Student: The target is a phosphopantetheine-binding protein from Pinirhizobacter, possibly just one domain of it: MNSKIELSPAEDAALATVVSLLSDLTADYDISIPHDPYVELQGSLGLDSIDVTQLSSDLQSHYGPTVNLAEYCSRLDLDAIYHLSLGDIARYVTSVHSPGAS

The starting design is an 87-residue minibinder: SREAFYDYVIERLLRDDGREEAAEELRRGSERLDDPELREYFGELVEAVRSGSSLRALLERIDASPLPAEKKVVLFGYAYDIARRRQ

A model of the two together, with the target as the first chain:
């Protein structure tokens, strides 16, 4: 489900946090992390599953234990994980961290 | 399906013309981990790829294990990352 990503203000703020954490994580990788919800973690940026695990740890440190990207990914097939976008992550984070999220 | 995933990974990791490279990628990946349990499983994956045997049985054992799901994702995900590059 990735054909169109329109983010709410809360989701856009989450995207900014994701971009910031990824920029720190990849500081030595000589890549730039754009504020772009369509960019895929693995498919676009070339990050591997070990990098995804580190991002999950960093997100959980930032948001607390309710955010667990690795657990979220464990419910997806691996092809879906490969195509997981920054916007998808931002929406996940917002959904588990916001009142009334579903 | 799980069986289709196993077929895909096994075929690509055990190809004779790149098997040692796949094993070396797995070994190098394990060095990026601080988790002894994950490192141990990565070591088993390396040996299964190098030997050309037992890989399916190992993947099934990991899947059936009490490992937290997020650790299984790392093991299967990295194997998939390597397999995907070998198309």
């Amino acid at each position: 489900m990735n054909s169109k990503i329109e983010l709410s203000p809360a989701e856009d703020a989450a995207l900014a946090t994701v971009v910031s954490l990824l920029s720190d994580l990849t500081a030595d990788y000589d890549i730039s992390i754009p504020h772009d919800p369509y960019v895929e973690l693995q498919g676009s940026l070339g990050l591997d599953s070990i990098d995804v695990t580190q991002l999950s740890s960093d997100l959980q440190s930032h948001y607390g234990p309710t955010v667990n990207l690795a657990e979220y990914c464990s419910r997806l097939d691996l092809d879906a994980i490969y195509h997981l976008s920054l916007g998808d992550i931002a929406r996940y984070v917002t959904s588990v961290h916001s009142p009334g999220a579903s | 399906s799980r069986e289709a995933f196993y077929d895909y990974v096994i075929e690509r990791l055990l190809r004779d013309d790149g098997r040692e490279e796949a094993a070396e990628e797995l070994r190098r990946g394990s060095e990026r981990l601080d988790d002894p349990e994950l490192r141990e499983y990565f070591g088993e994956l390396v040996e299964a790829v190098r030997s050309g045997s037992s890989l399916r049985a190992l993947l099934e054992r990991i899947d059936a294990s009490p490992l937290p799901a997020e650790k299984k994702v790392v093991l299967f995900g990295y194997a998939y990352d390597i397999a995907r590059r070998r198309q």

How does it sit?

Tutor: Every structure and effect on binding here is a computed estimate, presumably reasonable but never measured. The binder mainly uses helix 5. Its E70, V73 and V74 meet the target's A70, S74 and T53, respectively. Its G77 backbone hydrogen-bonds to target S49, its D81 to target Q42 and S49, and its Y78 lies against target D48 and I50. Binder F5 and Y80 cover target L78, and binder R84 rests on target Y82. From helix 2, R32 forms salt bridges with target D48 and D51 and joins binder L33 against target I50.

Student: Each round mutates the template, the best design so far. What does R84M, in helix 5, do?

Tutor: It is predicted to bind better and becomes the template. Methionine rests against the target's Y82 as arginine does. A flexible, uncharged chain may suit that ring, though the unchanged contact leaves the reason open.

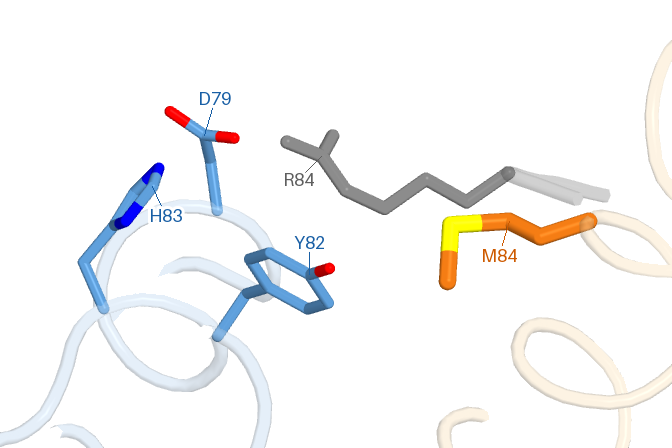
R84M beside target D79, Y82 and H83, with the old side chain gray, the new one orange and target residues blue. Each close-up shows one of several predicted models, with close polar atoms joined by dashes; the description keeps to bonds found in a majority of the models.

Student: What about F5Q, in helix 1?

Tutor: Predicted binding is about the same, so F5 stays. Glutamine still reaches the target's L78, suggesting that this contact does not require an aromatic ring.

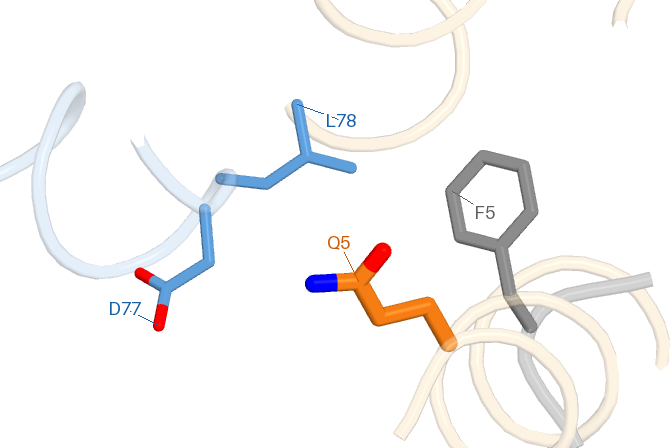
F5Q beside target D77 and L78.

Student: And F5Y + M84R?

Tutor: This pair is predicted to bind better and becomes the template. Binder positions 5 and 84 keep their partners, target L78 and Y82, while binder Y80 gains a hydrogen bond to target D79. With arginine restored, only F5Y separates this design from the start, so tyrosine earns the credit for that overall gain. Its effect may be indirect, since the new bond belongs to another residue.

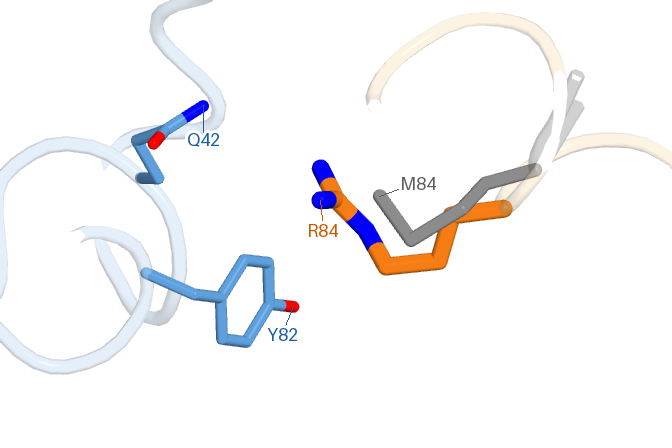
M84R beside target Q42 and Y82.

Student: How does R84L fare?

Tutor: The prediction hardly moves, and R84 stays. Leucine also leans on the target's Y82, so that contact apparently needs no positive charge, yet a hydrophobic replacement is no automatic gain.

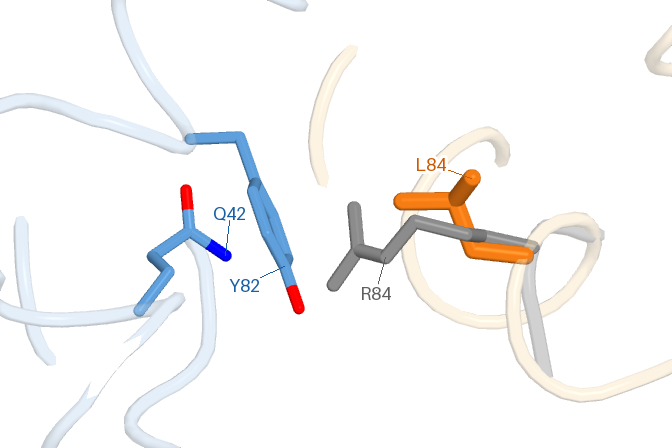
R84L beside target Q42 and Y82.

Student: What happens with E70S + Y78I, both in helix 5?

Tutor: The design is predicted to bind worse. Serine still meets the target's A70, and isoleucine its D48 and I50. Binder F42 even gains contact with target I50, and binder V73 with target C73. The smaller side chains may cover their partners less well, but the contacts show no clear cause, and neither mutation can be singled out.

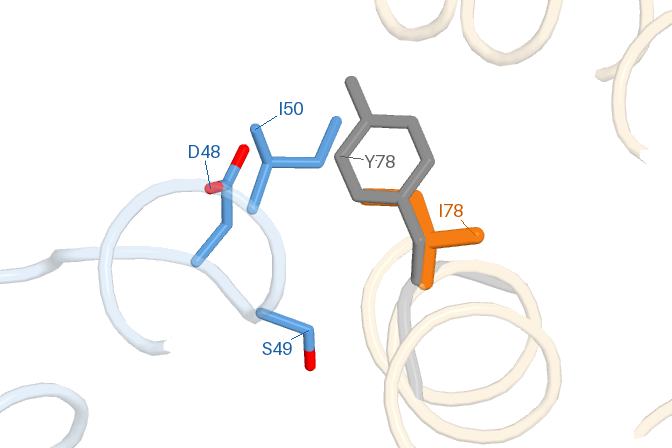
Y78I beside target D48, S49 and I50.

Student: And F76W, in the same helix?

Tutor: Worse binding is predicted. Phenylalanine only grazes the target's L78, and tryptophan merely brushes its L78 and I81. Meanwhile, binder Y80 loses its hydrogen bond to target D79. The larger ring may disturb its neighbours without adding useful packing.

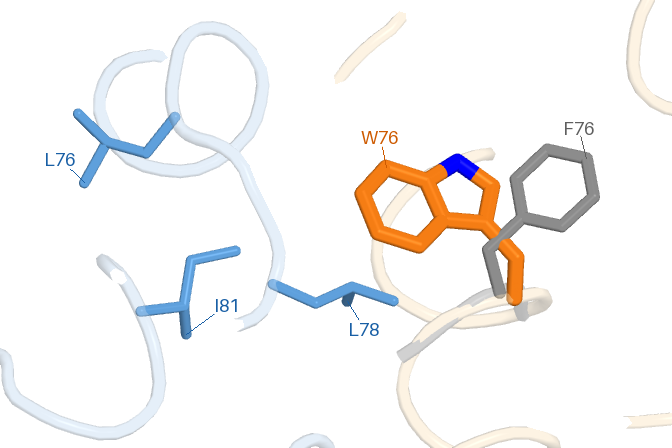
F76W beside target L76, L78 and I81.

Student: What does L33I do, in the loop after helix 2?

Tutor: It makes no real difference to predicted binding, so leucine stays. Both side chains lie against the target's I50, and their similar size and hydrophobicity probably make them interchangeable here.

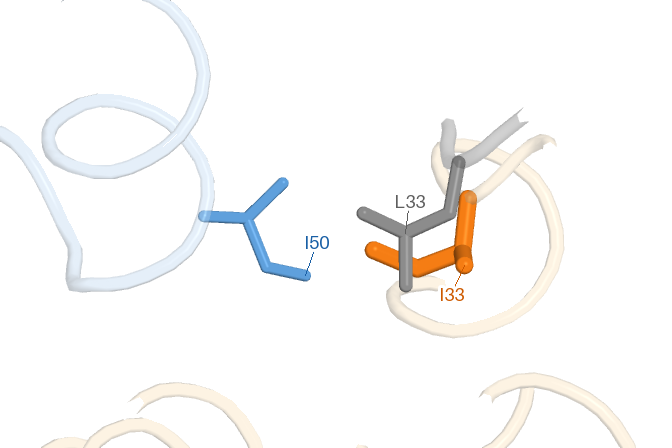
L33I beside target I50.

Student: What about L33I + R84Y?

Tutor: Together they are predicted to bind worse. Binder I33 keeps its contact with target I50, but Y84 hardly reaches target Y82, and the bond from binder Y80 to target D79 disappears. Since L33I alone is neutral, R84Y is the likely cause. Its rigid ring may be unable to settle where arginine does.

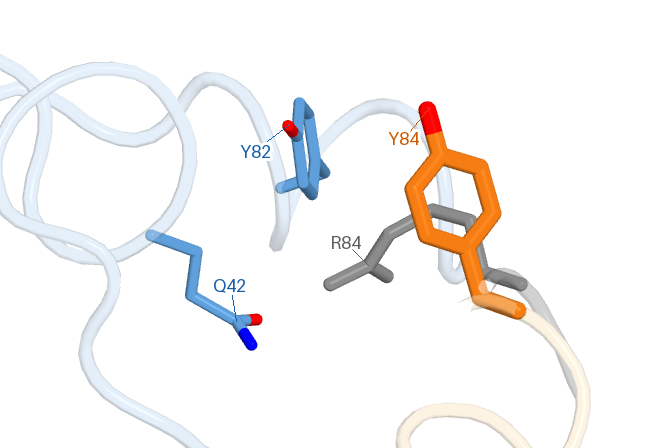
R84Y beside target Q42 and Y82.

Student: What comes of G77V, in helix 5?

Tutor: That variant is predicted to bind worse. Glycine's backbone hydrogen bond to the target's S49 gives way to valine contacts with its S49 and I81. Binder V74 picks up a backbone bond to S49 but leaves target T53, while binder D81 loses contact with target D48 and the S49 backbone. I infer that having no side chain at 77 lets the helix approach closely, and valine shifts it.

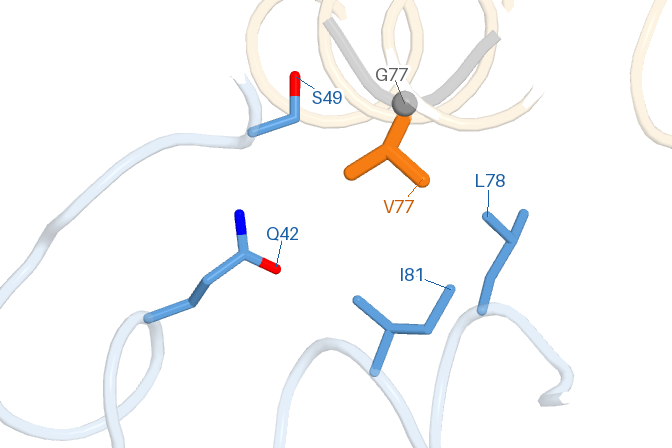
G77V beside target Q42, S49, L78 and I81.

Student: And Y5R + Y80L?

Tutor: The prediction is for worse binding. Both new residues still touch the target's L78, but leucine has no hydroxyl to preserve Y80's hydrogen bond to target D79. That loss may matter, as may placing a charged arginine beside a hydrophobic residue. This round cannot separate the two.

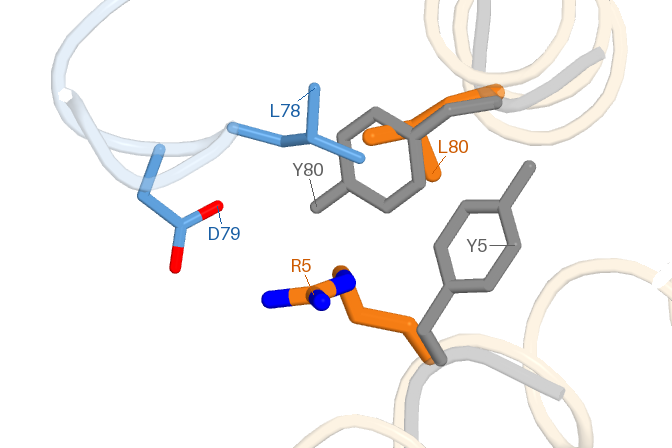
Y5R + Y80L beside target L78 and D79.

Student: How about Y80F + D81T, neighbours in helix 5?

Tutor: They are predicted to bind far worse. Phenylalanine touches the target's L78 and D79 but cannot form tyrosine's hydrogen bond. Threonine keeps the bond to target Q42 while losing aspartate's bonds to target S49 and its contact with target D48. The backbone bond to S49 also moves from binder G77 to V74 and Y78. The helix seems to reseat, though either mutation could contribute.

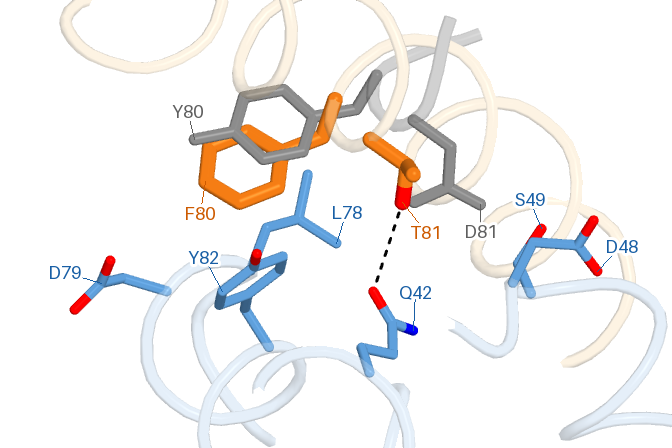
Y80F + D81T beside target Q42, D48, S49, L78, D79 and Y82.

Student: What about G29W, in helix 2, as part of G29W + R84V?

Tutor: This combination is predicted to bind far worse, with no reliable placement on the target. In the template, G29 just skims the target's I50 and R84 rests on its Y82. Tryptophan might crowd the site, or valine might suit the helix poorly, but there are no trustworthy new contacts to judge by.

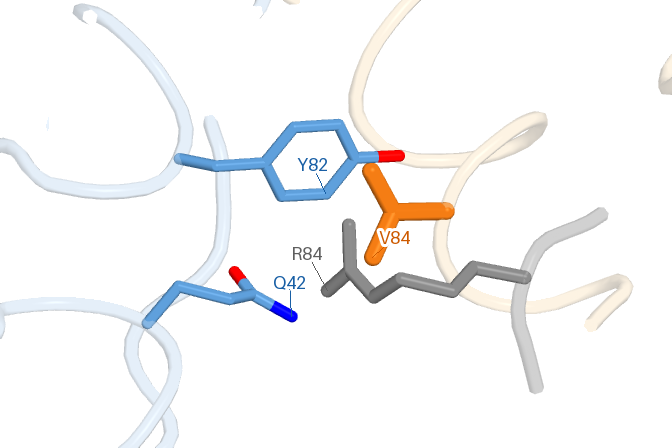
R84V beside target Q42 and Y82.

Student: What does L33R do?

Tutor: It is predicted to bind far worse, and the binder's position becomes uncertain. Leucine lies against the target's I50, as isoleucine can. A long, charged side chain probably suits that hydrophobic contact poorly, even with target D51 nearby.

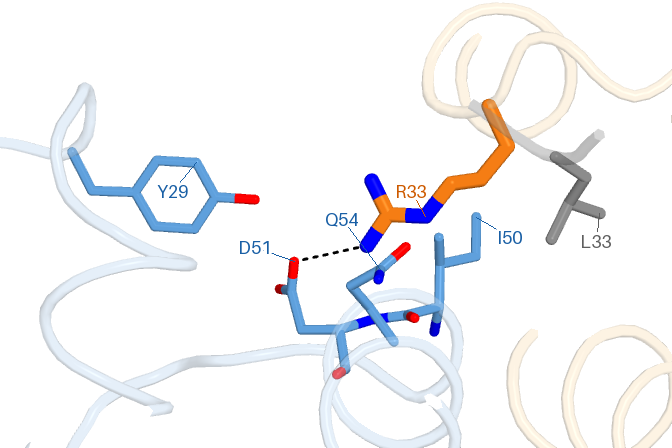
L33R beside target Y29, I50, D51 and Q54.

Student: And G77H + Y80K?

Tutor: Much worse binding is predicted. Histidine touches the target's S49, L78 and I81, and lysine keeps the L78 contact while forming a salt bridge with target D79. However, the backbone bond to S49 passes from binder position 77 to V74 and Y78, and binder D81 loses a hydrogen bond to S49 and its contact with target D48. The resemblance to G77V suggests crowding at 77, although lysine's share is unknown.

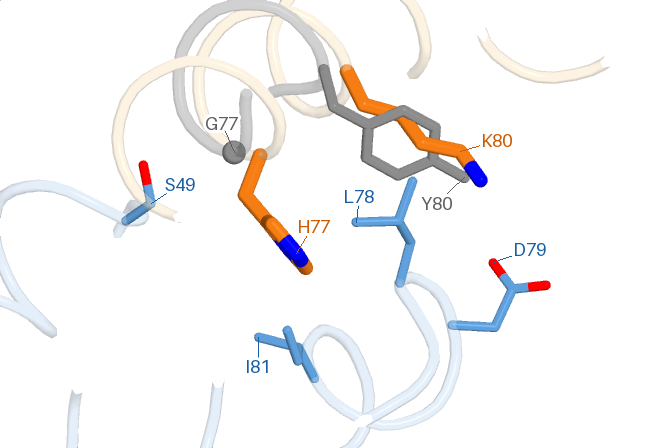
G77H + Y80K beside target S49, L78, D79 and I81.

Student: What happens with V74Y, in helix 5?

Tutor: The design is predicted to bind far worse and finds no dependable binding orientation. Valine sits against the target's T53, where there may simply be too little room for a tyrosine ring.

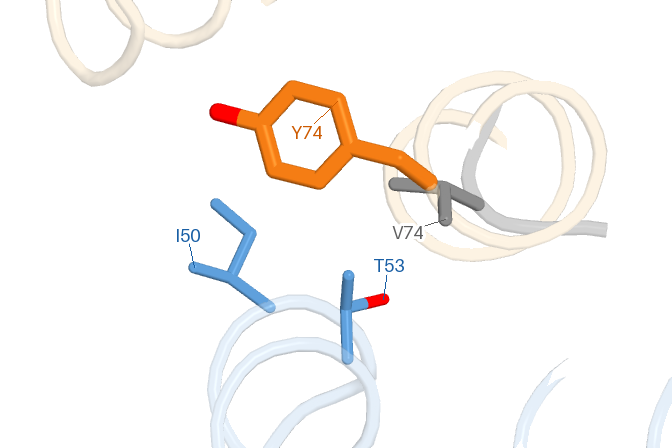
V74Y beside target I50 and T53.

Student: How does Y5F + E70L fare?

Tutor: It is predicted to bind far worse, without a credible arrangement of the complex. In the template, Y5 meets the target's L78 and E70 its A70. Y5F alone would restore the starting design, which does dock, so suspicion falls on E70L. Glutamate may suit this polar neighbourhood better than leucine, but no new contacts are available to check that.

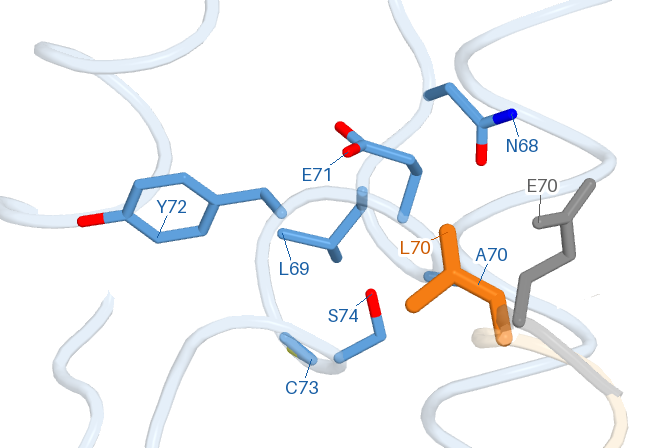
E70L, with the variant laid onto the earlier design's pose, beside target N68, L69, A70, E71, Y72, C73 and S74.

Student: What about V73F, in helix 5?

Tutor: This one is predicted to bind far better and becomes the template. Valine touches only the target's S74, whereas phenylalanine reaches its S49, V52, A70, C73, S74 and I81. The ring appears to fill a largely hydrophobic pocket that valine leaves open. Binder V74 also gains contact with target I50. The gain comes even though binder Y5 leaves target L78, and binder Y80 and D81 lose their bonds to target D79 and Q42, respectively.

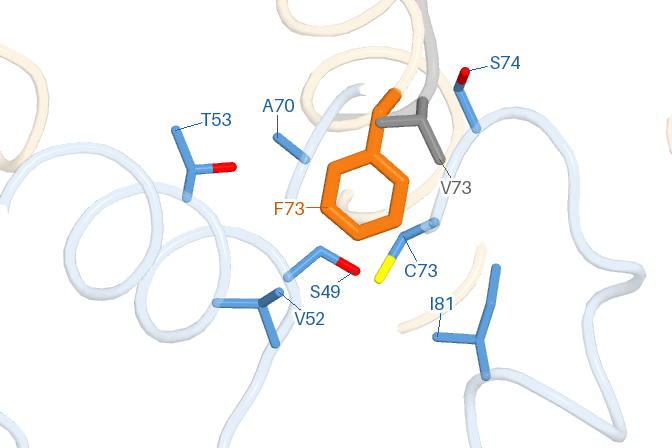
V73F beside target S49, V52, T53, A70, C73, S74 and I81.

Student: What does D81T do on this template?

Tutor: It is predicted to bind far worse. Aspartate hydrogen-bonds to both the side chain and backbone of the target's S49, despite lying near the like-charged target D48. Threonine touches D48 but makes neither bond. The backbone bond to S49 again moves from binder G77 to V74 and Y78. Binder Y5 regains target L78, but binder V74 leaves target I50 and binder R32 loses a backbone bond with target Q54. Anchoring S49 seems to outweigh relieving the repulsion, which could also explain Y80F + D81T.

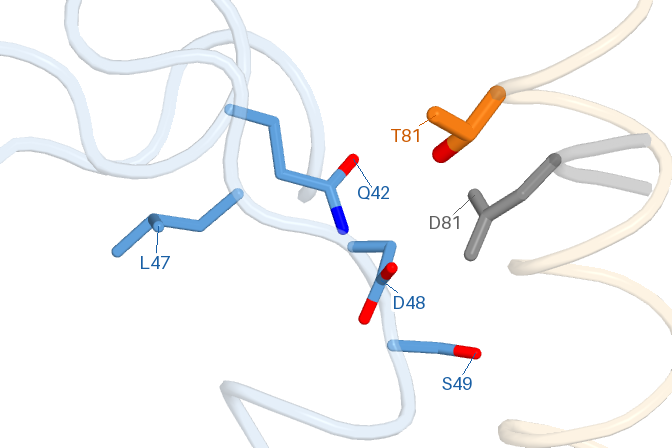
D81T beside target Q42, L47, D48 and S49.

Student: And R84I?

Tutor: Predicted binding is essentially unchanged, so R84 stays. Isoleucine makes no consistent contact with the target, suggesting that arginine's contact with target Y82 contributes little on this template.

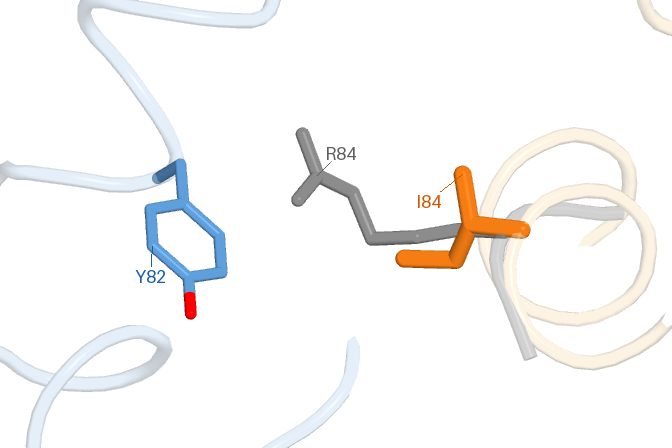
R84I beside target Y82.

Student: Which design comes out best overall?

Tutor: The one carrying F5Y + V73F, which has a confidently modelled interface and is predicted to bind far better than the start: SREAYYDYVIERLLRDDGREEAAEELRRGSERLDDPELREYFGELVEAVRSGSSLRALLERIDASPLPAEKKFVLFGYAYDIARRRQ

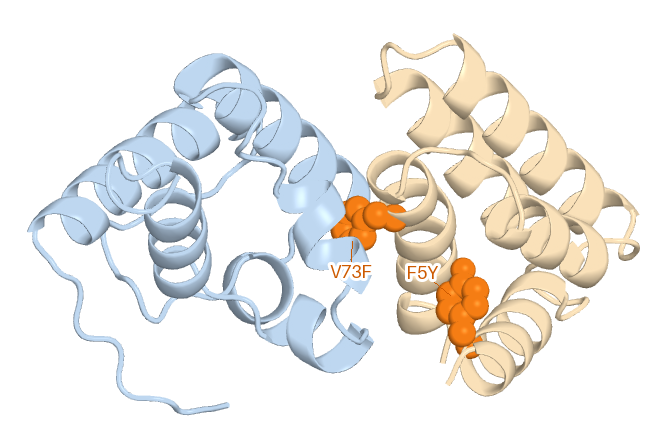
The whole final complex, with the target pale blue, the binder pale orange and side chains that differ from the start as orange spheres.

Student: So what does this target want from a binder?

Tutor: The predictions favor a closely seated helix with phenylalanine at binder position 73, filling the pocket around target V52, C73 and I81. They favor glycine at 77 and aspartate at 81 to hold target S49, compact valine at 74, and leucine or isoleucine at 33 against target I50. The best design also keeps R32 paired with target D48 and D51, though that residue is never varied. Its E70, Y78 and Y80 are worth keeping on weaker evidence, since they change only in paired mutations.

Binder positions 5 and 84 are more forgiving. Tyrosine at 5 helps before F73 arrives but no longer touches the target afterwards, and 84 accepts several nonaromatic side chains. The predictions argue against larger residues at 74, 76 or 77, arginine at 33, threonine at 81, and probably leucine at 70 or tyrosine at 84. Added bulk is favored where a pocket can receive it and the hydrogen bonds to target S49 stay in place.